# Reshaping a minibinder against a nucleotidyl transferase domain

The surface covered by this binder centred on a target helix rich in valines and aromatic rings, with acidic side chains along its edges and a loop of exposed backbone leading into it. It belonged to a polymerase nucleotidyl transferase domain-containing protein from Alphaproteobacteria.

The target sequence, possibly one domain of that protein: MKREDVLAILTRHKSDLKSLGVSRAALFGSVARGTETGDSDIDILIDIDKDLDIGVFEYVGIVQFIESLFTQTVDVANRDGLKAGIRPAIEQEAIYAF

The starting minibinder, 93 residues long: SALERAVEQVRSPREVERLLAAALRFLSGSREAMEEILDRFERDENIPPGASPRETASFDRFSRELRELFRALKDRGILSDATIDRVRRRVAQ

In silico complex, binder last:
């Protein structure tokens, strides 16, 4: 799946994602760089609305919803949970759908 | 309940693997810390305060709920030792 297709899907579901507490969503990793293979995961970076005290069950619901949008394997990462050492690289390559 | 809904939506061991890995990464960005968290959950233990850069009240609630989810999946036979091994490999990458 190409980068543009992933971004279009995320943008199309912006309303639903925001209602679940996702304030921003971006593509990163091999698909964002254009180096993906047929077996590559789709790497999605999300920001959680800072005003929400999110628990595991709300978070799992978000992950499951995002996974349901794609037939390929999705790997969901939360911006605030990124290691300080890798965050700048991920943020540099991230392409935001919203 | 939110727990029952999350458990009911799980369709495969691969889906369990992905969800647990994602939740562990939410708690900690450190590979070593994620492995320690998983080891503690296998022993049915809570995560001590101060184990993660996300050491807030939200962290305590999230970690306790994750332990509950882990235990529930294991008790219902949905989370196997083989799946736990796959989670370890995924977080080690």
């Amino acid at each position: 799946m190409k980068r543009e297709d992933v971004l279009a899907i995320l943008t199309r579901h912006k309303s639903d994602l925001k209602s679940l507490g996702v304030s921003r969503a971006a593509l990163f990793g091999s698909v964002a760089r254009g180096t993906e293979t047929g077996d590559s995961d789709i790497d999605i970076l999300i920001d959680i609305d800072k005003d929400l005290d999110i628990g595991v069950f709300e978070y799992v619901g978000i992950v499951q919803f995002i996974e349901s949008l794609f037939t390929q394997t999705v790997d969901v990462a939360n911006r605030d949970g990124l290691k300080a050492g890798i965050r700048p690289a991920i943020e540099q390559e991230a392409i935001y759908a919203f | 309940s939110a727990l029952e809904r999350a458990v009911e939506q799980v369709r495969s061991p691969r889906e369990v693997e992905r969800l647990l890995a994602a939740a562990l990464r939410f708690l900690s960005g450190s590979r070593e810390a994620m492995e320690e968290i998983l080891d503690r959950f296998e022993r049915d233990e809570n995560i001590p305060p101060g184990a993660s850069p996300r050491e807030t009240a939200s962290f305590d609630r999230f970690s306790r709920e994750l332990r509950e989810l882990f235990r529930a999946l294991k008790d219902r036979g949905i989370l196997s030792d083989a799946t736990i091994d796959r989670v370890r490999r995924r977080v080690a990458q």

Every structure and every verdict on binding here came from computation, not experiment.

Binder helix 1 leaned on target F57, helix 2 lay across target Y59, V60 and V63, and helix 4 followed the target from D53 to E58. Each mutant carried swaps in the binder and was compared with the best design so far, which we'll call the parent.

## A6->V + G29->E + E65->W

Let's begin with A6, which rested on target F57, and G29, whose backbone hydrogen-bonded to that of target G81. E65 touched target V56 and F57 and bonded to the V56 backbone, close to the like charge of target E58.

This mutant scored below the parent and could not be placed reliably. Losing the backbone bond may have outweighed any relief from repulsion, though all three swaps were suspects.

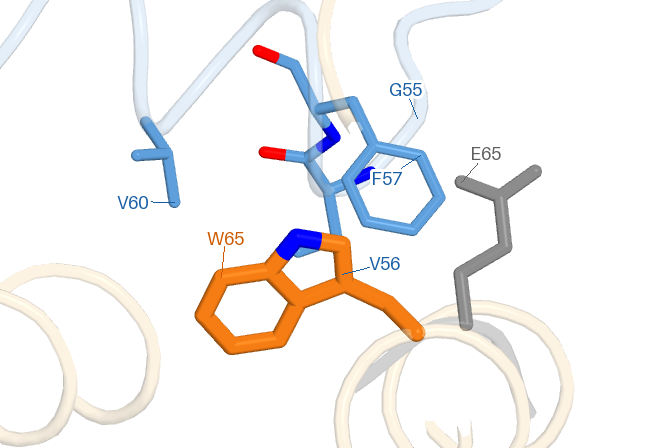
E65->W overlaid on the parent's pose near target V56 and F57, with the old side chain gray, the new one orange and target residues blue. Dashes in these pictures mark polar contacts in a single prediction; the text goes by what most predictions agree on, which may be fewer bonds.

## A23->K

Binder A23 only grazed target Y59. With lysine there, the design was predicted to bind far more weakly, and no dependable pose emerged. A long, charged side chain probably found too little room against this nonpolar stretch.

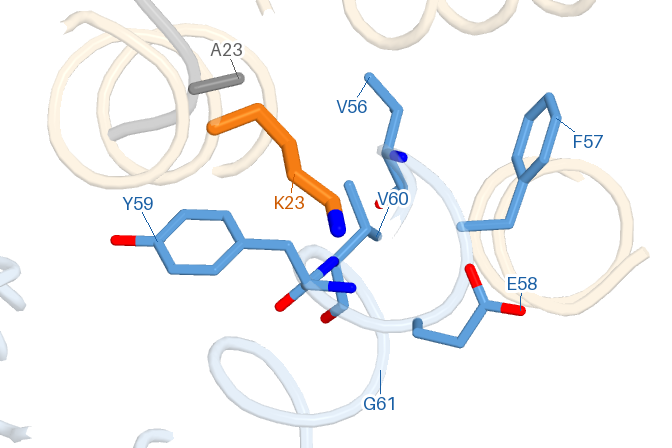
A23->K overlaid on the parent's pose, beside target V56 through G61.

## Q9->E + R18->A + R61->Q

Q9 brushed target Q64, while R18 formed a salt bridge with target E67 and touched T73. R61 paired with target D53 and E58 and also bonded to the D53 backbone.

By the score the mutant was inferior, and its placement was uncertain. Removing two positive charges while adding a negative one plausibly suited the target's acidic edges poorly.

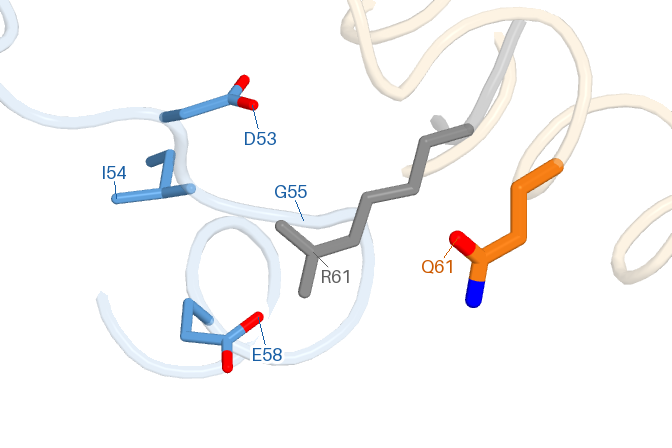
R61->Q with target D53, I54, G55 and E58.

## A22->F + F26->L + G29->Q

On helix 2, A22 sat against target V63, and F26 against target I54, Y59 and N78. Just beyond, G29 bonded to the backbone of target G81.

Predicted binding weakened, leaving no trustworthy pose. Perhaps a ring crowded position 22 while leucine underfilled position 26, but neither swap was tested alone.

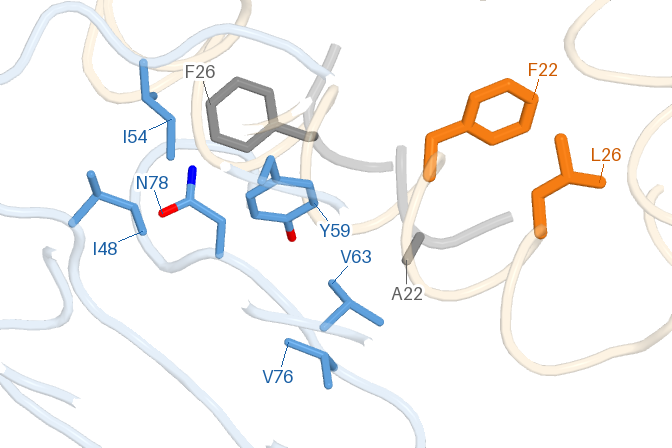
F26->L and A22->F overlaid on the parent's pose, near target I54, Y59, V63 and N78.

## L3->Y + V10->T + S58->N

Here L3 touched target F57, S58 lay just within reach of target D53, and V10 had no lasting partner. The mutant scored below the parent. Without a settled pose, the contacts offered no explanation.

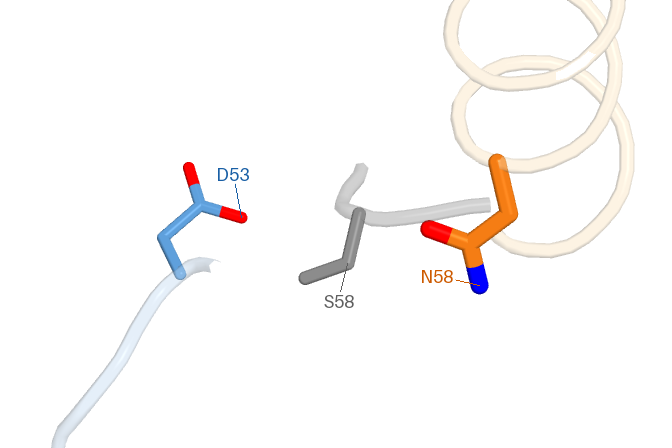
S58->N overlaid on the parent's pose beside target D53.

## A23->R + R31->V + R61->K

A23 and R31 made glancing contact with target Y59 and K83, respectively, and R61 bridged target D53 and E58.

The result was far inferior by the score, with no clear docking arrangement. Since lysine alone at position 23 had done similar damage, another long cation there was the likeliest culprit.

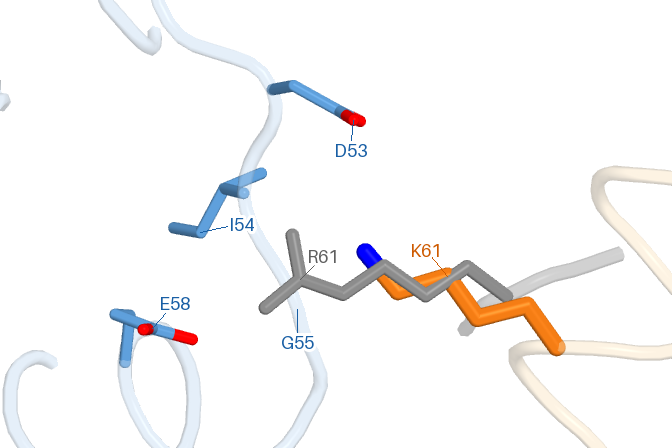
R61->K overlaid on the parent's pose, near target D53 and E58.

## L19->V + R54->S

L19 spanned target V60, V63 and Q64, and R54 lay against target D80. This mutant scored about level with the parent, which stayed in place.

Binder V19 reached only target V60, and S54 hardly met target D80. Apparently the lost contacts mattered little, unless the swaps offset each other.

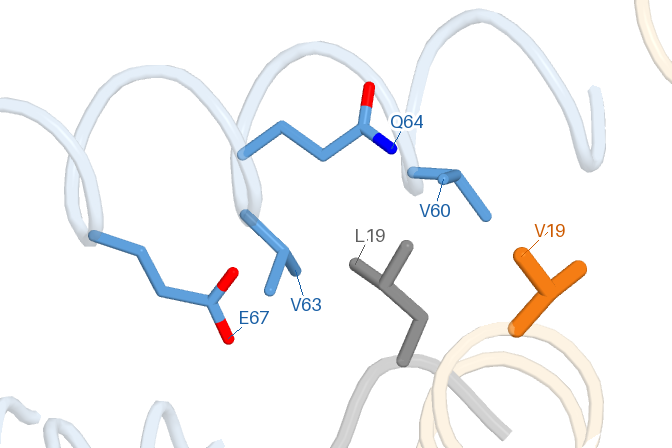
L19->V with target V60, V63, Q64 and E67.

## E15->H + L69->Q

Binder E15 sat near another negative charge, target E67, while L69 skimmed target F57 and V60.

The pair was predicted to bind more weakly and gave no reliable pose. A polar glutamine beside that greasy patch may have cost more than removing the repulsion gained.

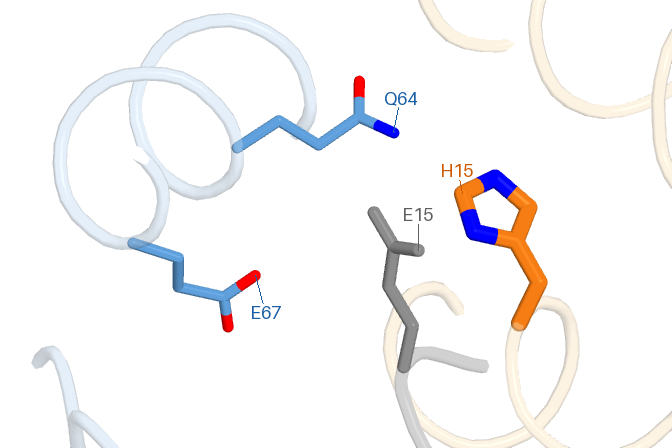
E15->H with target Q64 and E67.

## A2->R + F62->Y

A2 touched target F57, and F62 lay over target G55, V56 and Y59. The mutant scored above the parent and replaced it.

Binder R2 kept the contact with target F57 and added a salt bridge to E58. Y62 still touched target G55 and now hydrogen-bonded to D53 and the I54 backbone. Meanwhile binder F26 traded target N78 for G55 and V56. Either swap could have helped by supplying a polar partner at the edge of the hydrophobic patch.

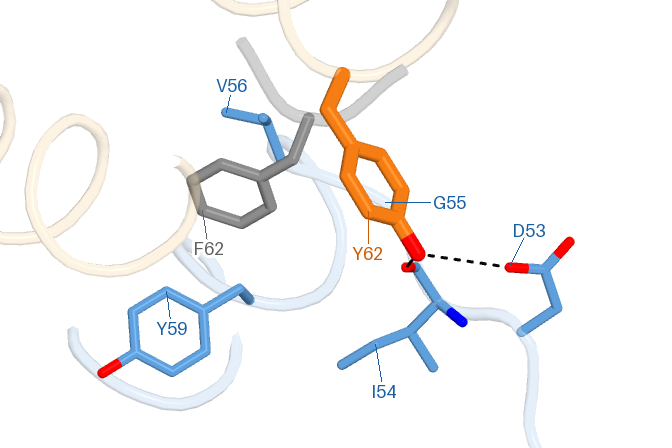
F62->Y with target D53, I54, G55, V56 and Y59.

## F26->E + Y62->K

In the new parent, F26 covered target I54, G55, V56 and Y59, and Y62 bonded to target D53 and I54. Replacing both rings with charges proved inferior by the score.

Binder E26 kept target Y59 and hydrogen-bonded to N78, while K62 simply rested on target V56. The new contacts probably could not repay the lost nonpolar cover and backbone bond.

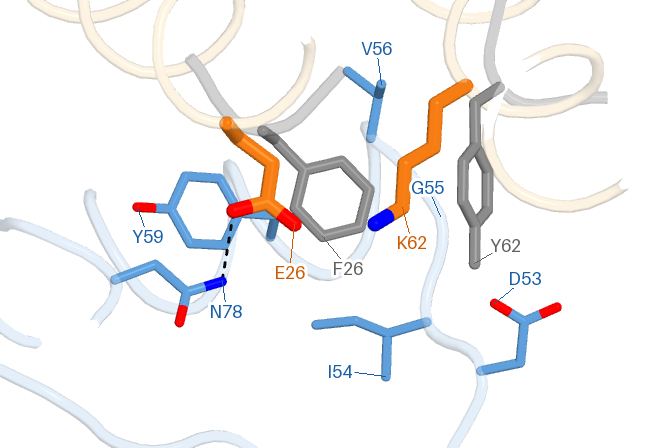
F26->E and Y62->K with target D53 through V56, Y59 and N78.

## Y62->Q

Now consider Y62 alone, with its ring on target G55 and its bonds to target D53 and the I54 backbone. The glutamine mutant was predicted to bind more tightly and became the parent.

Of those bonds, Q62 retained the one to the I54 backbone. A ring was evidently dispensable here, and a flexible, neutral amide may have met that backbone with less strain.

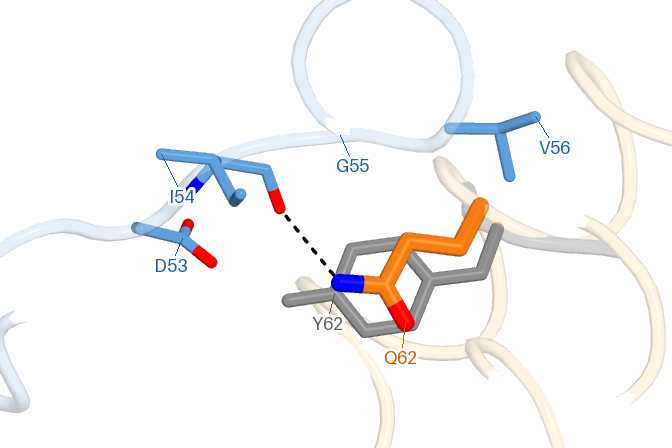
Y62->Q with target D53, I54, G55 and V56.

## E15->Q + L73->Y + T83->V

None of these binder residues had a consistent target contact in the parent. Together the swaps were superior by the score, and all were carried forward.

Only Y73 reached the target, brushing V60. Elsewhere, binder A6, L19 and L66 regained their packing on target F57, V63 and V56, respectively, while Q9 left target Q64. The binder may have seated itself better, but direct contacts did not explain the gain.

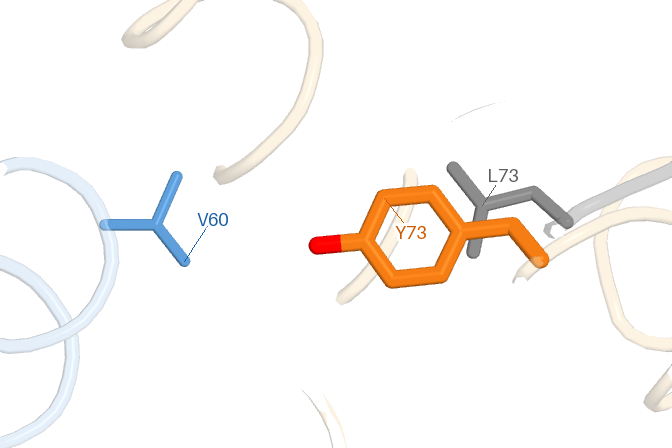
L73->Y beside target V60.

## V91->R

V91, on helix 5, had no regular partner on the target. The arginine mutant scored below the parent.

R91 found no partner either, yet binder F26 lost target I54 and Q62 lost packing on target V56. The effect was presumably indirect, perhaps through a shift in the binder's helices.

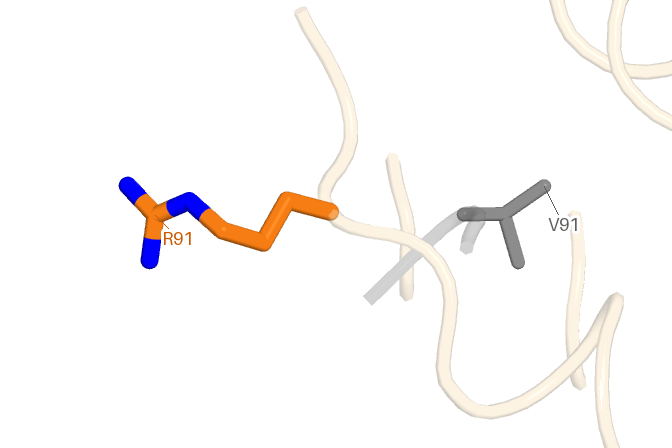
V91->R, with the old binder overlaid on the new pose and no target residue near enough to draw.

## R2->E + F26->E + R61->Y

R2 and R61 formed salt bridges with target E58 and D53, respectively, and F26 covered the patch from target I54 to Y59.

Predicted binding was far weaker, with no credible pose. The likely trouble was twofold: acid now faced an acidic surface, and a central hydrophobic contact was gone.

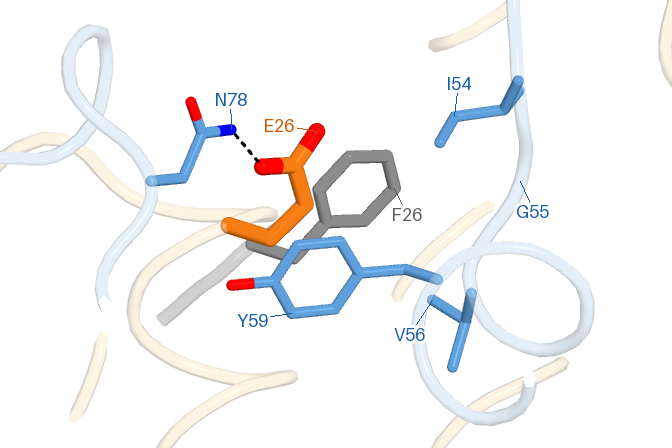
F26->E with target I54, G55, V56, Y59 and N78.

## A6->Q + E65->M

Both binder residues touched target F57, and E65 also packed against target V56 and bonded to its backbone. This mutant fell far below the parent in score.

Q6 and M65 still reached target F57, but methionine could not keep the backbone bond. Although binder Q62 picked up a bond to that backbone, R61 lost its salt bridge to target D53, and L66 and E68 lost packing. Glutamate at 65 may have held helix 4 in register, though it was never swapped alone.

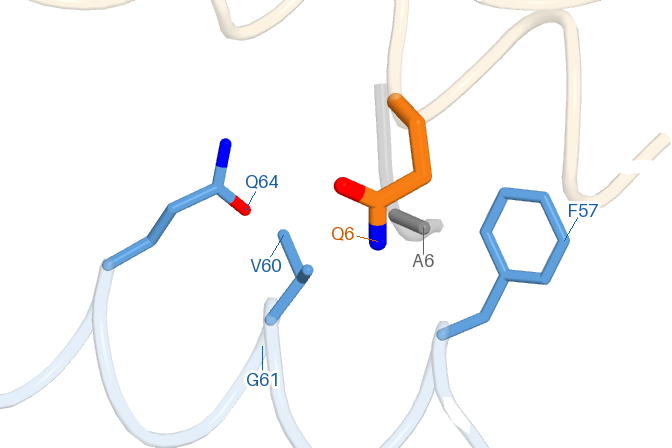
A6->Q with target F57, V60, G61 and Q64.

## A22->T + F26->Y

A22 met target V63, and F26 lay on target I54, G55, V56 and Y59. With a hydroxyl at each position, the mutant was far inferior by the score.

T22 spread onto target Y59 and V60, and Y26 bonded to the backbone of target I54. However, binder A6 and E68 left target F57, and E65 lost its bond to target V56. Extra bulk may have bought local contacts by dislodging others.

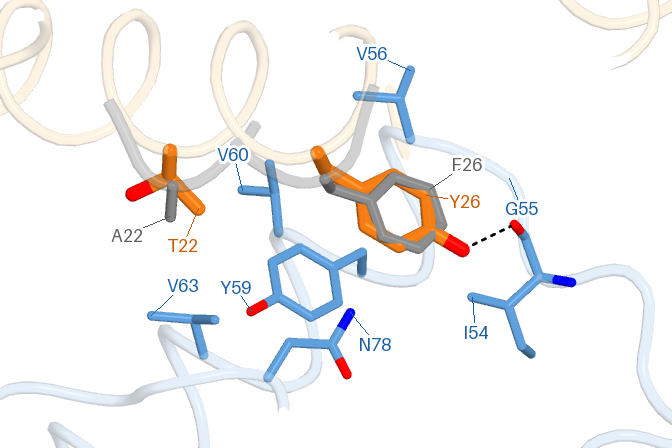
F26->Y and A22->T with target I54, V56, Y59, V60 and V63.

## L69->Y

L69 lightly touched target V56, F57 and V60. The tyrosine mutant was predicted to bind far more weakly.

Y69 packed against those same residues, and the backbone of binder Q93 bonded to target K83, but binder A6 lost target F57. The larger ring perhaps acted as a wedge where leucine had fitted comfortably.

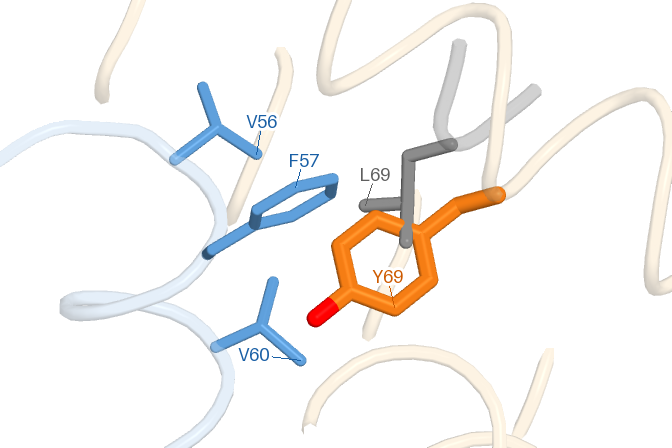
L69->Y with target V56, F57 and V60.

## A22->Q + F26->P + Q62->F

A22 rested on target V63, F26 covered the patch around target Y59, and Q62 bonded to the backbone of target I54 while touching V56.

The mutant scored far below the parent, and its pose was unresolved. Proline could have distorted helix 2, glutamine could have crowded position 22, and phenylalanine had no side-chain group for the backbone bond.

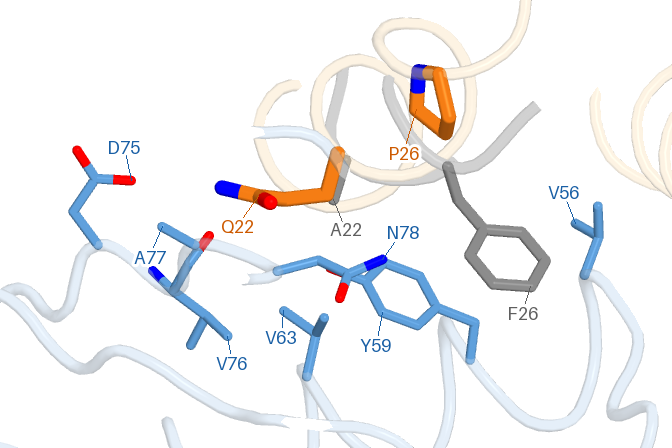
F26->P and A22->Q overlaid on the parent's pose, near target V56, Y59, V63 and N78.

## What this target wanted

The best design carried A2->R + E15->Q + F62->Q + L73->Y + T83->V. It was predicted to bind far more tightly than the start, with a confidently modelled interface.

Its sequence: SRLERAVEQVRSPRQVERLLAAALRFLSGSREAMEEILDRFERDENIPPGASPRETASFDRQSRELRELFRAYKDRGILSDAVIDRVRRRVAQ

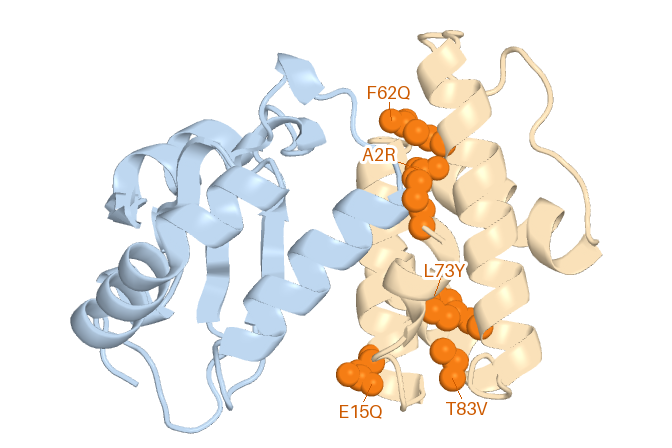
The final complex, with the target pale blue, the binder pale orange and side chains that differ from the start as orange spheres.

So what did the predictions favor? They favored nonpolar cover at the centre: binder F26 over target I54, G55, V56 and Y59, L3 and A6 on target F57, L66 on target V56, and an aliphatic residue at 19 on target V60. They also favored polar side chains that met exposed backbone, most clearly Q62 at target I54 and probably E65 at target V56. Around the rim, binder arginines 2, 18 and 61 paired with target E58, E67 and D53.

The predictions disfavored a long cation at binder position 23, tyrosine at 69 and arginine at 91. Mutants that enlarged A22 or replaced F26, R61 or E65 also scored lower, although those swaps always came with others. In these models, a new contact was a poor bargain when it disturbed the fit around target V56 and F57.